Antibody swaps on a mixed-charge face of UPF0235 protein GH146_00215

The target, UPF0235 protein GH146_00215, posed a mixed chemical problem. The face studied here carries acidic residues (Glu5, Glu62, Asp78, Glu80) close to basic ones (Arg55, Arg59, Lys60, Lys73). Between them lie a strand running from Gln4 to Gln8 and a small nonpolar area around Val64 and Leu75. A binder therefore had to match charges of both signs and also cover greasy surface. Every structure and every binding outcome below came from a structure prediction model; nothing was measured, and whether any of these antibodies binds is unknown.

Target sequence: MRLQETAQGVVLDVYVKPNSKEFRLELDEGELVVLCREAPVKGKVNKELLKKFSRLFGRKVELVSGFTSRQKKFLISDIEVDEVNRILASASNTR

The binder was an antibody Fv, numbered sequentially along each chain as shown.

Starting heavy and light chains: VH: EVQLVESGGGLVQPGGSLRLSCAASGFTSRINYMHWVRQAPGKGLEWVAYIRLSDGSTSYADSVKGRFTISADTSKNTAYLQMNSLRAEDTAVYYCARIETTRSSTNFYWGQGTLVTVSS VL: DIQMTQSPSSLSASVGDRVTITCRASQSIDNMLAWYQQKPGKAPKLLIYSASSLASGVPSRFSGSRSGTDFTLTISSLQPEDFATYYCQQLFQLPFTFGQGTKVEIK

The two are predicted to dock like this:
């Protein structure tokens, strides 16, 4: 899983699976896979991810790339890499 | 009410040392990082160093590695820049800076700077 | 290190002119680019963060845009208080390098 520490926070790479039964985070051989309930239409997946990540990290979250792609990057503001890793480990179903 | 205040600048001879301080006040959020940025007279901005306050991790521009040391005292909300083996090209105004993002805003805070002059 | 190439180095303009300043990053920095305004004897002031987001209290005549690794600051109608030096900074990867600056002068 690639985390980029920046001056504004941490950039998180994710692979998104839409149309899932539940929202869930999985670590798959170092990649963060996010199962989303929403269909991949009209920005619904992006809205779900922004809402869920903002709640999960307790920080402002922005989509910085992958607006129409399953491979997305999010900036989680004002946070450190170690804190992101701890939160993801706690929330993830797999390692 | 948020402030960053630099101090400790002055005139020093080449080869000398100086310690700058950056006192932070009025912040309601945890300060995660503090940066030093400098500007030589009539020149552009140069990032110098940062410290991550949670674990004391540091990074430096190549121009100052081995000569400058950034540190912090979290009980005083103060960061320091110890500058050793000073050279004429270190003459600059030194700013400390912090980035803070809240739900409603992103703010970049800068102090007003402290002048360091390195001259024979 | 990521180099930020800013252009032009200086320009002369009149009040009311549209002004465009560019920065090019030597590699991808995503949208992690800030624009600053600096007046003589003052600390830099943030105008734009994340390439295109307007900082609090900054007039709407300032805007930022991105095309790949090329970033643009635009002032739609230059005002007397906008004569200053402008810097970009990449915030993606250490060391967080600046462009060399663009001085905007009265014509």
């Amino acid at each position: 899983m690639r985390l980029q520490e920046t001056a504004q926070g941490v950039v998180l790479d994710v692979y998104v699976k839409p149309n899932s039964k539940e929202f869930r985070l999985e670590l798959d051989e170092g990649e963060l896979v996010v199962l989303c309930r929403e269909a991949p239409v009209k920005g619904k997946v992006n809205k779900e991810l922004l809402k869920k990540f903002s709640r999960l990290f307790g920080r402002k979250v922005e989509l910085v790339s992958g607006f129409t792609s399953r491979q997305k990057k999010f900036l989680i503001s004002d946070i450190e890499v170690d804190e992101v890793n701890r939160i993801l480990a706690s929330a993830s179903n797999t390692r | 009410e948020v402030q960053l205040v630099e101090s400790g600048g002055g005139l020093v001879q080449p080869g000398g040392s100086l310690r700058l301080s950056c006192a932070a006040s009025g912040f309601t959020s945890r300060i995660n990082y503090m940066h030093w940025v400098r500007q030589a007279p009539g020149k552009g901005l140069e990032w110098v160093a940062y410290i991550r306050l949670s674990d004391g991790s540091t990074s430096y521009a190549d121009s100052v590695k081995g000569r400058f040391t950034i540190s912090a005292d979290t009980s005083k909300n103060t960061a320091y820049l110890q500058m050793n083996s000073l050279r004429a090209e270190d003459t600059a105004v030194y700013y400390c800076a912090r980035i803070e993002t809240t739900r409603s805003s992103t703010n970049f805070y800068w102090g007003q700077g402290t002048l360091v002059t390195v001259s024979s | 290190d990521i180099q930020m190439t800013q252009s032009p180095s200086s320009l002369s303009a009149s009040v009311g002119d549209r002004v465009t300043i560019t920065c090019r990053a030597s590699q991808s920095i995503d949208n992690m680019l800030a624009w600053y305004q600096q007046k003589p004897g003052k600390a830099p002031k943030l105008l734009i963060y994340s390439a295109s987001s307007l900082a609090s209290g900054v007039p709407s005549r300032f805007s930022g845009s991105r095309s790949g690794t090329d970033f643009t600051l635009t002032i739609s109608s230059l005002q007397p208080e906008d004569f200053a030096t402008y810097y970009c900074q990449q915030l993606f990867q250490l060391p967080f390098t600046f462009g060399q600056g663009t001085k905007v002068e009265i014509k």

In the starting model, the heavy chain faced the acidic side. Its Arg52 formed a salt bridge with target Glu5, Tyr33 hydrogen-bonded to the same residue, Ser54 hydrogen-bonded to Glu80, and Asn32 hydrogen-bonded to Asp78. Heavy-chain Thr101 lay against Lys60 and Ser77. On the light chain, Asp30 paired with Lys73, Met32 covered Thr6, Gln8 and Leu75, and Leu91, Phe92 and Phe96 lined the strand from Gln4 to Ala7. This design was the first template. Each mutant was compared with the current template and replaced it only if its predicted binding was stronger.

1. The first mutant carried the heavy-chain swap Ser54→Asn. Predicted binding was about the same, and the template stayed. Ser54, in CDR-H2, hydrogen-bonded to target Glu80. Asn54 kept that bond and added side-chain contact with Glu80, while heavy-chain Asn32 lost its hydrogen bond to the backbone of Asp78. The small gain and the small loss may have offset each other.

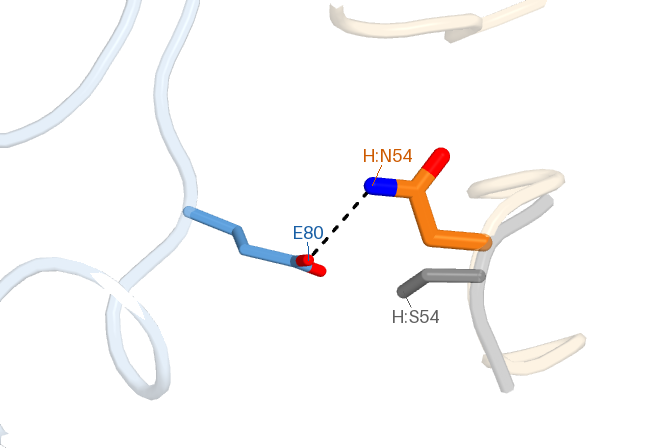
Heavy-chain Ser54→Asn, with the old side chain in gray, the new one in orange and target Glu80 in blue. Here and below, any dashes link polar atoms that lie close in one sampled model; the description keeps to bonds found in a majority of the models.

2. Next came the heavy-chain swap Asn32→Gln, in CDR-H1. The model saw no real change in binding, so the template was kept. Asn32 had hydrogen-bonded to both the side chain and the backbone of target Asp78. Gln32 carries the same amide on a longer chain, yet it only rested against Asp78, with neither hydrogen bond modelled. The contacts alone do not explain why this loss cost so little.

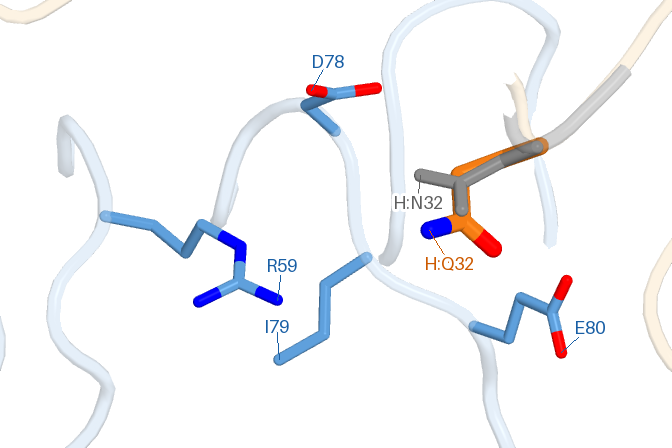
Heavy-chain Asn32→Gln, with target Arg59, Asp78, Ile79 and Glu80.

3. The heavy-chain swap Arg52→Thr followed, in CDR-H2. This mutant was far less likely to bind, by the model, and the template stood. Arg52 had formed a salt bridge with target Glu5 and lain along Glu80. The mutant was not placed reliably on the target, so its new contacts could not be read. A likely reason is charge: threonine is short and neutral, and cannot replace a salt bridge to an acid.

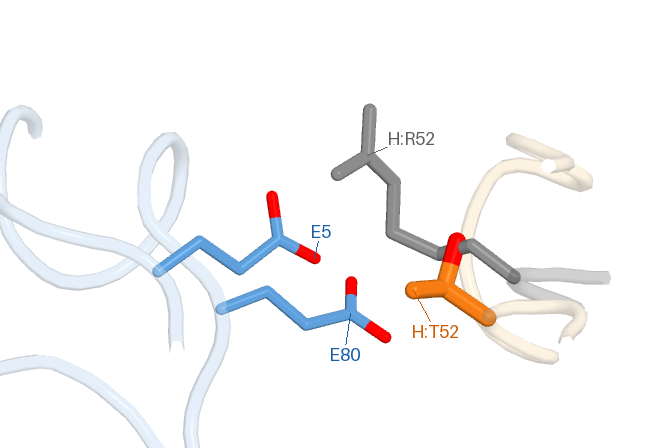
Heavy-chain Arg52→Thr, with target Glu5 and Glu80.

4. Two swaps were made together, heavy-chain Ile99→Tyr in CDR-H3 and light-chain Leu91→Ile in CDR-L3. The modelled interaction got weaker, and the template did not change. Ile99 had sat against target Ala7 and Gln8; Leu91 had also covered Ala7, while its backbone paired with Ala7's backbone. No dependable placement was predicted for the pair. The larger, more polar tyrosine may have fitted poorly where isoleucine had been, but the two swaps cannot be separated.

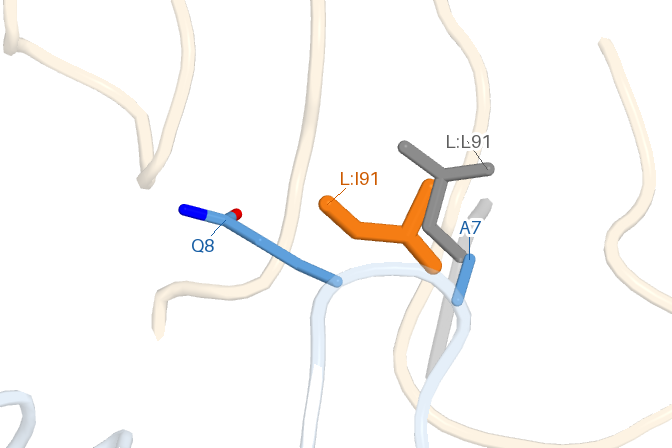
Light-chain Leu91→Ile, with target Ala7 and Gln8.

5. The light-chain swap Gln93→Ser, in CDR-L3, left predicted binding about where it was. The template was retained. Gln93 had only grazed target Gln4, and Ser93 did the same. With so little contact to lose, a shorter polar side chain would be expected to matter little.

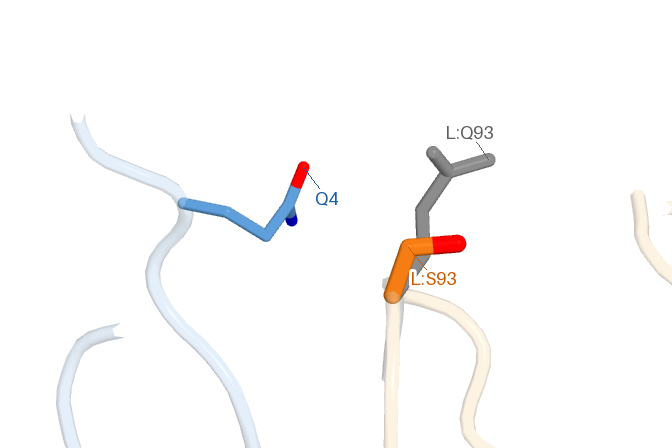
Light-chain Gln93→Ser, with target Gln4.

6. In the light-chain swap Met32→Leu, in CDR-L1, the modelled interaction got stronger, and this mutant became the template. Both side chains covered target Thr6, Gln8 and Leu75, so the direct contacts do not show the source of the gain. Other changes appeared nearby: light-chain Tyr49 hydrogen-bonded to Lys60, Ser50 to Glu62, and Arg66 to the backbone of Val64. Heavy-chain Asp55 also no longer sat near the like-charged Asp82. Leucine's compact nonpolar side chain may simply suit this greasy spot a little better.

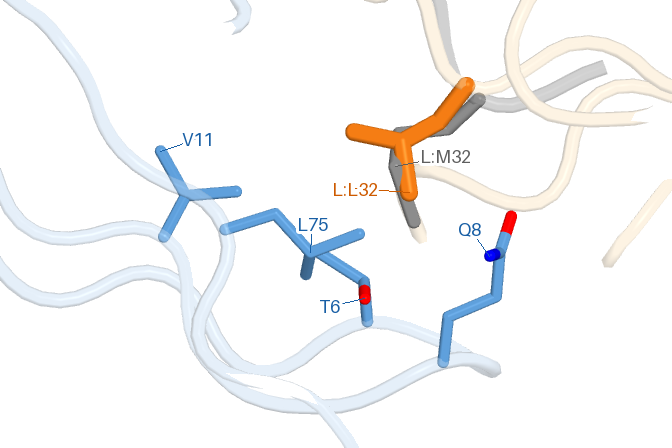
Light-chain Met32→Leu, with target Thr6, Gln8, Val11 and Leu75.

7. Two light-chain swaps were then combined, Leu32→Phe in CDR-L1 and Phe96→Asp in CDR-L3. Predicted binding was far weaker, and the template remained. Leu32 had covered Thr6, Gln8 and Leu75, and Phe96 had covered Thr6 and Ala7. The mutant had no trustworthy pose, so the new contacts are unknown. Putting a negative charge where an aromatic ring had met Thr6 and Ala7 is a plausible cause, though the larger ring at position 32 could have contributed.

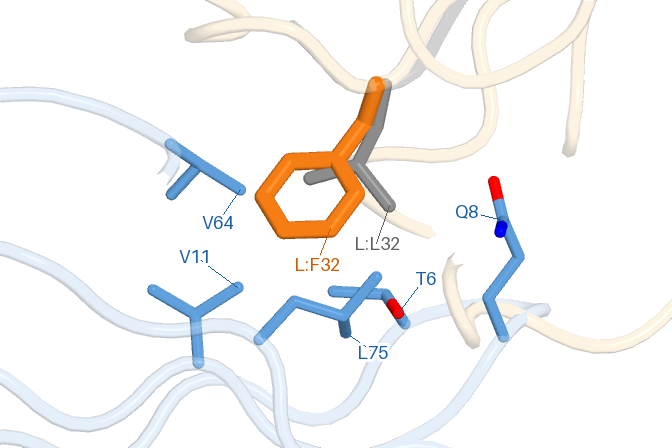
Light-chain Leu32→Phe, laid onto the earlier design's pose, with target Thr6, Gln8, Val11, Val64 and Leu75.

8. This mutant paired heavy-chain Thr101→Ser, in CDR-H3, with light-chain Phe96→Leu, in CDR-L3. It was more likely to bind, by the model, and became the template. Thr101 had rested on target Lys60 and Ser77. Ser101 touched Arg59 and Ser77, its side chain hydrogen-bonded to the backbone of Lys60, and its own backbone hydrogen-bonded to Asp78. Nearby, heavy-chain Arg98 formed a salt bridge with Asp78, and the backbone of Thr102 paired with that of Lys60. Leu96 kept Ala7 but lost Thr6, and a few contacts elsewhere disappeared. The new polar contacts gather around position 101, which suggests that the smaller serine let the loop sit closer, but the gain belongs to the pair.

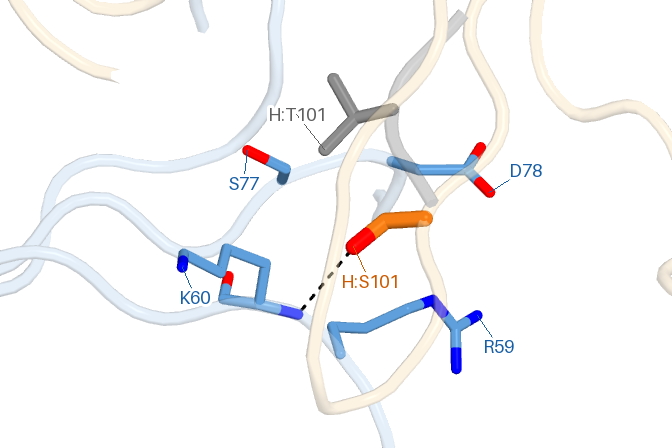
Heavy-chain Thr101→Ser, with target Arg59, Lys60, Ser77 and Asp78.

9. Three light-chain swaps came together: Asn31→Arg in CDR-L1, and Phe92→Leu and Leu96→Phe in CDR-L3. The last of these restored the starting residue. Predicted binding was stronger again, and this mutant was the new template. Asn31 had made only glancing contact with the target, whereas Arg31 lay against Val64 and Phe67. Leu92 held the same place on Gln4 as Phe92 had, and Phe96 regained Thr6 beside Ala7. On the heavy chain, Tyr50 gained a hydrogen bond to Glu5, and His35 came against Ala7. Arginine's greater reach probably helped to widen the contact, but no single swap can claim the improvement.

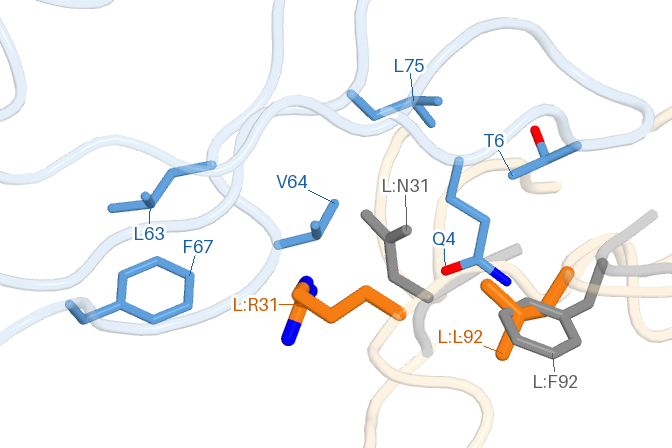
Light-chain Phe92→Leu and Asn31→Arg, with target Gln4, Thr6, Leu63, Val64, Phe67 and Leu75.

10. Light-chain Gln93→Ser was repeated on the newer template. Once more the predicted binding hardly moved, and the template was kept. Neither Gln93 nor Ser93 held a lasting contact with the target here, which fits a position with little influence on binding.

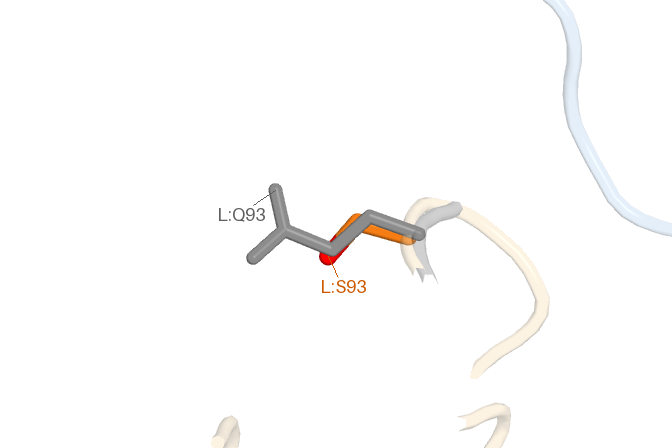
Light-chain Gln93→Ser, with no target residue close enough to be drawn.

11. Two heavy-chain CDR-H3 swaps, Glu100→His and Arg103→Asp, made up the next mutant. It was far less likely to bind, by the model, so the template stayed. Position 100 only brushed Asp78 before and after. Arg103 had touched Ser54, Arg55 and Gly58 and made a hydrogen bond to Ser54 through its backbone, despite lying near the like-charged Arg55. Asp103 kept no steady contact. Opposite charge alone evidently did not hold aspartate against this basic patch. The lost contacts at 103 are the clearest change, but the swaps were not tested apart.

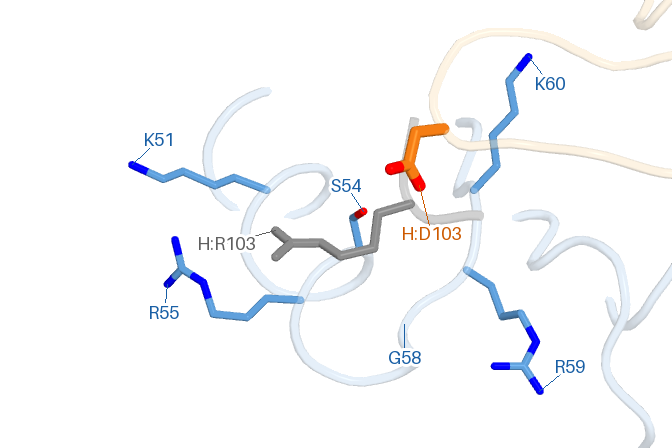
Heavy-chain Arg103→Asp, with target Lys51, Ser54, Arg55, Gly58, Arg59 and Lys60.

12. With the heavy-chain swap Leu53→Phe, in CDR-H2, predicted binding was essentially level, and the template did not change. Leu53 had made only slight contact with Glu80, and Phe53 made none that lasted. A bigger nonpolar ring gains little where there is no nonpolar partner within reach.

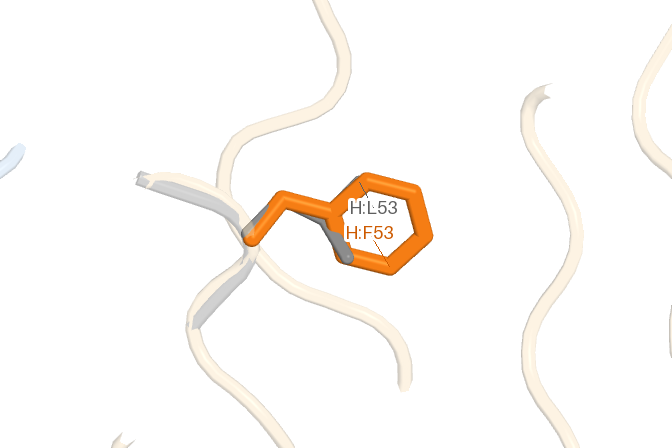
Heavy-chain Leu53→Phe, with no target residue close enough to be drawn.

13. Heavy-chain Glu100→Arg, in CDR-H3, was combined with light-chain Leu91→Gly, in CDR-L3. The modelled interaction got weaker, and the template was retained. Arg100 touched Asp78 as lightly as Glu100 had. Gly91 kept the backbone pairing with Ala7 but lost the side-chain cover over it. Light-chain Tyr49 exchanged its hydrogen bond to Lys60 for one to Glu62, and Ser50 lost its bond to Gln8. Glycine has no side chain to shield Ala7, which may explain part of the drop; the share due to Arg100 is unknown.

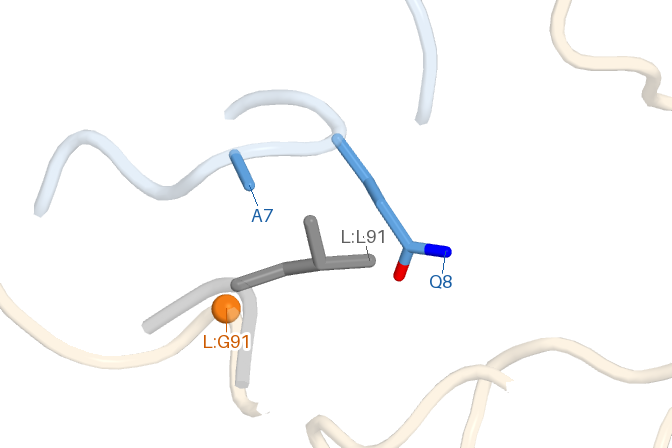
Light-chain Leu91→Gly, with target Ala7 and Gln8.

14. The heavy-chain swap Arg103→Thr was made alone. Predicted binding was about equal, and the template stood. Thr103 kept the backbone hydrogen bond to Ser54 and the contact with Gly58, while losing the side-chain contacts with Ser54 and Arg55. It also removed a positive charge from beside Arg55, which may have balanced the smaller contact area.

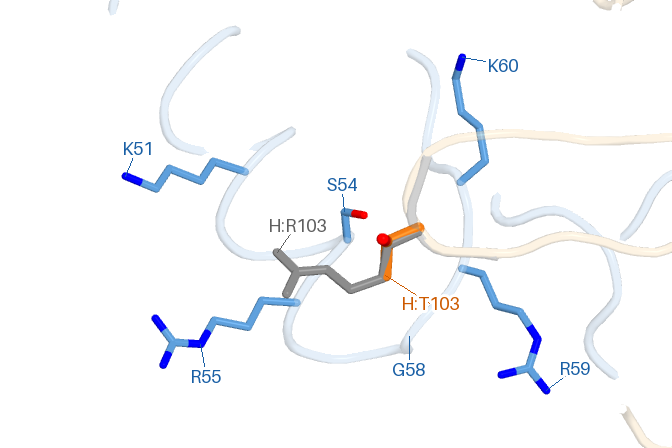
Heavy-chain Arg103→Thr, with target Lys51, Ser54, Arg55, Gly58, Arg59 and Lys60.

15. Three heavy-chain swaps were combined: Ser29→Ala in CDR-H1, and Glu100→Arg and Thr102→Gln in CDR-H3. Predicted binding was much weaker, and the template remained. Ser29 had no steady contact with the target and Glu100 only a faint one with Asp78, while the backbone of Thr102 paired with that of Lys60. The model gave no reliable pose, so the new contacts cannot be read. The longer glutamine may have disturbed the loop at 102, but this remains a guess among three swaps.

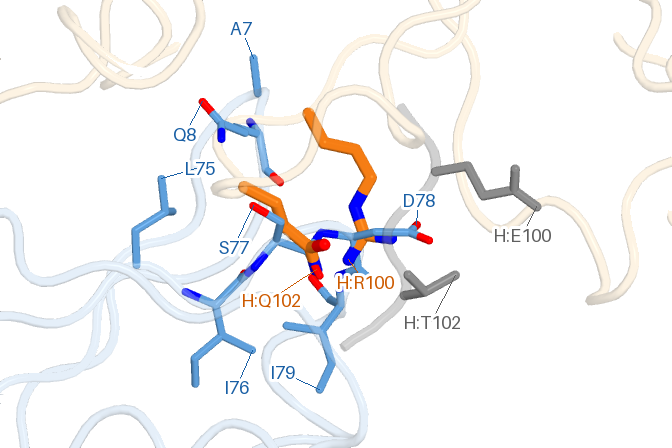
Heavy-chain Thr102→Gln and Glu100→Arg, laid onto the earlier design's pose, with target Ala7, Gln8, Leu75, Ile76, Ser77, Asp78 and Ile79.

16. The last mutant joined heavy-chain Arg52→Thr, in CDR-H2, to light-chain Leu92→Tyr and Phe96→Leu, in CDR-L3. It was far less likely to bind, by the model, and did not replace the template. Thr52 still touched Glu80 but lost the salt bridge to Glu5. Heavy-chain Tyr33 also left Glu5 for Asp78 and Ile79, and His35 lost Ala7. Tyr92 stayed on Gln4, while Leu96 kept Ala7 and gave up Thr6. Losing the positive charge opposite Glu5 is the likeliest main cause, given the earlier Arg52→Thr result, though the other two swaps may have added to it.

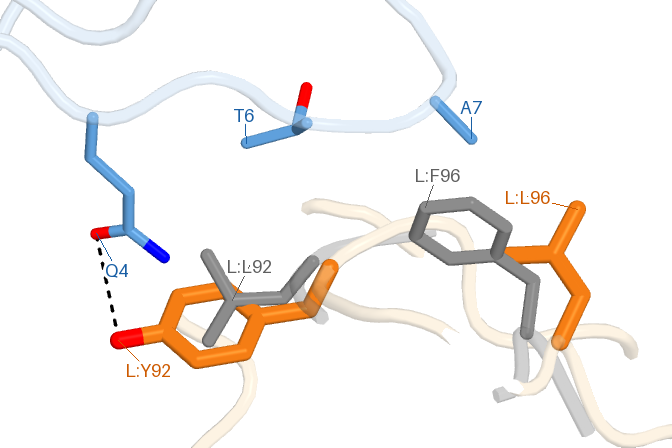
Light-chain Leu92→Tyr and Phe96→Leu, with target Gln4, Thr6 and Ala7.

The best design was therefore the template from the ninth mutant. It differed from the start by heavy-chain Thr101→Ser and light-chain Asn31→Arg, Met32→Leu and Phe92→Leu, and its predicted binding was far stronger than the starting design's.

Final heavy and light chains: VH: EVQLVESGGGLVQPGGSLRLSCAASGFTSRINYMHWVRQAPGKGLEWVAYIRLSDGSTSYADSVKGRFTISADTSKNTAYLQMNSLRAEDTAVYYCARIESTRSSTNFYWGQGTLVTVSS VL: DIQMTQSPSSLSASVGDRVTITCRASQSIDRLLAWYQQKPGKAPKLLIYSASSLASGVPSRFSGSRSGTDFTLTISSLQPEDFATYYCQQLLQLPFTFGQGTKVEIK

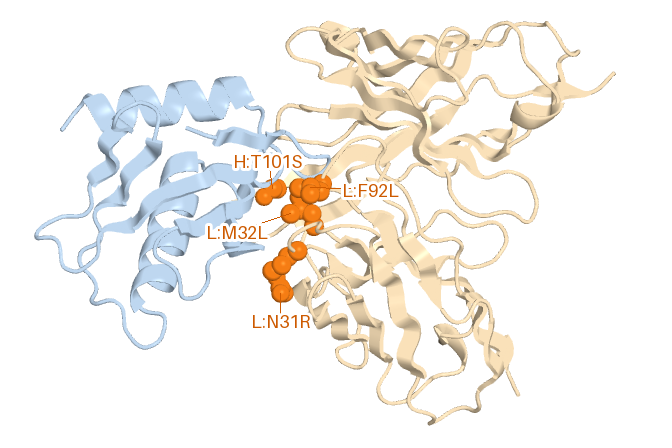
The whole final complex, with the target in pale blue, the binder in pale orange and the side chains that differ from the start as orange spheres.

What this target wants from a binder, as far as the predictions go, is first a positive charge opposite Glu5. Heavy-chain Arg52 filled that role, and threonine there did badly both alone and in combination. Around it, the model favored polar heavy-chain groups facing Asp78 and Glu80, with some freedom in the details: Asn or Gln at 32 and Ser or Asn at 54 ranked alike. In CDR-H3, a small serine at 101 came with a richer set of polar contacts to Lys60 and Asp78, although it was tested only alongside another swap.

On the light chain, the predictions favored a compact nonpolar residue at 32, where leucine alone improved on methionine. They also favored a nonpolar side chain at 91 to cover Ala7, though both replacements there were tested with a partner. Position 96 looked suited to a nonpolar residue, but Phe and Leu each appeared in improved mutants, so the choice between them is open. Aspartate there came with a large loss, shared with another swap. Arginine at 31 and leucine at 92 belonged to a successful trio and have not been judged singly.

The predictions advise against giving up the charge at heavy-chain 52, and urge caution with aspartate at heavy-chain 103, where threonine was tolerated. Every mutant that changed heavy-chain Glu100 ranked lower, but always with other swaps, so that warning is tentative. Light-chain 93 and heavy-chain 53 had little effect in the swaps tried, and seem poor places to look for gains.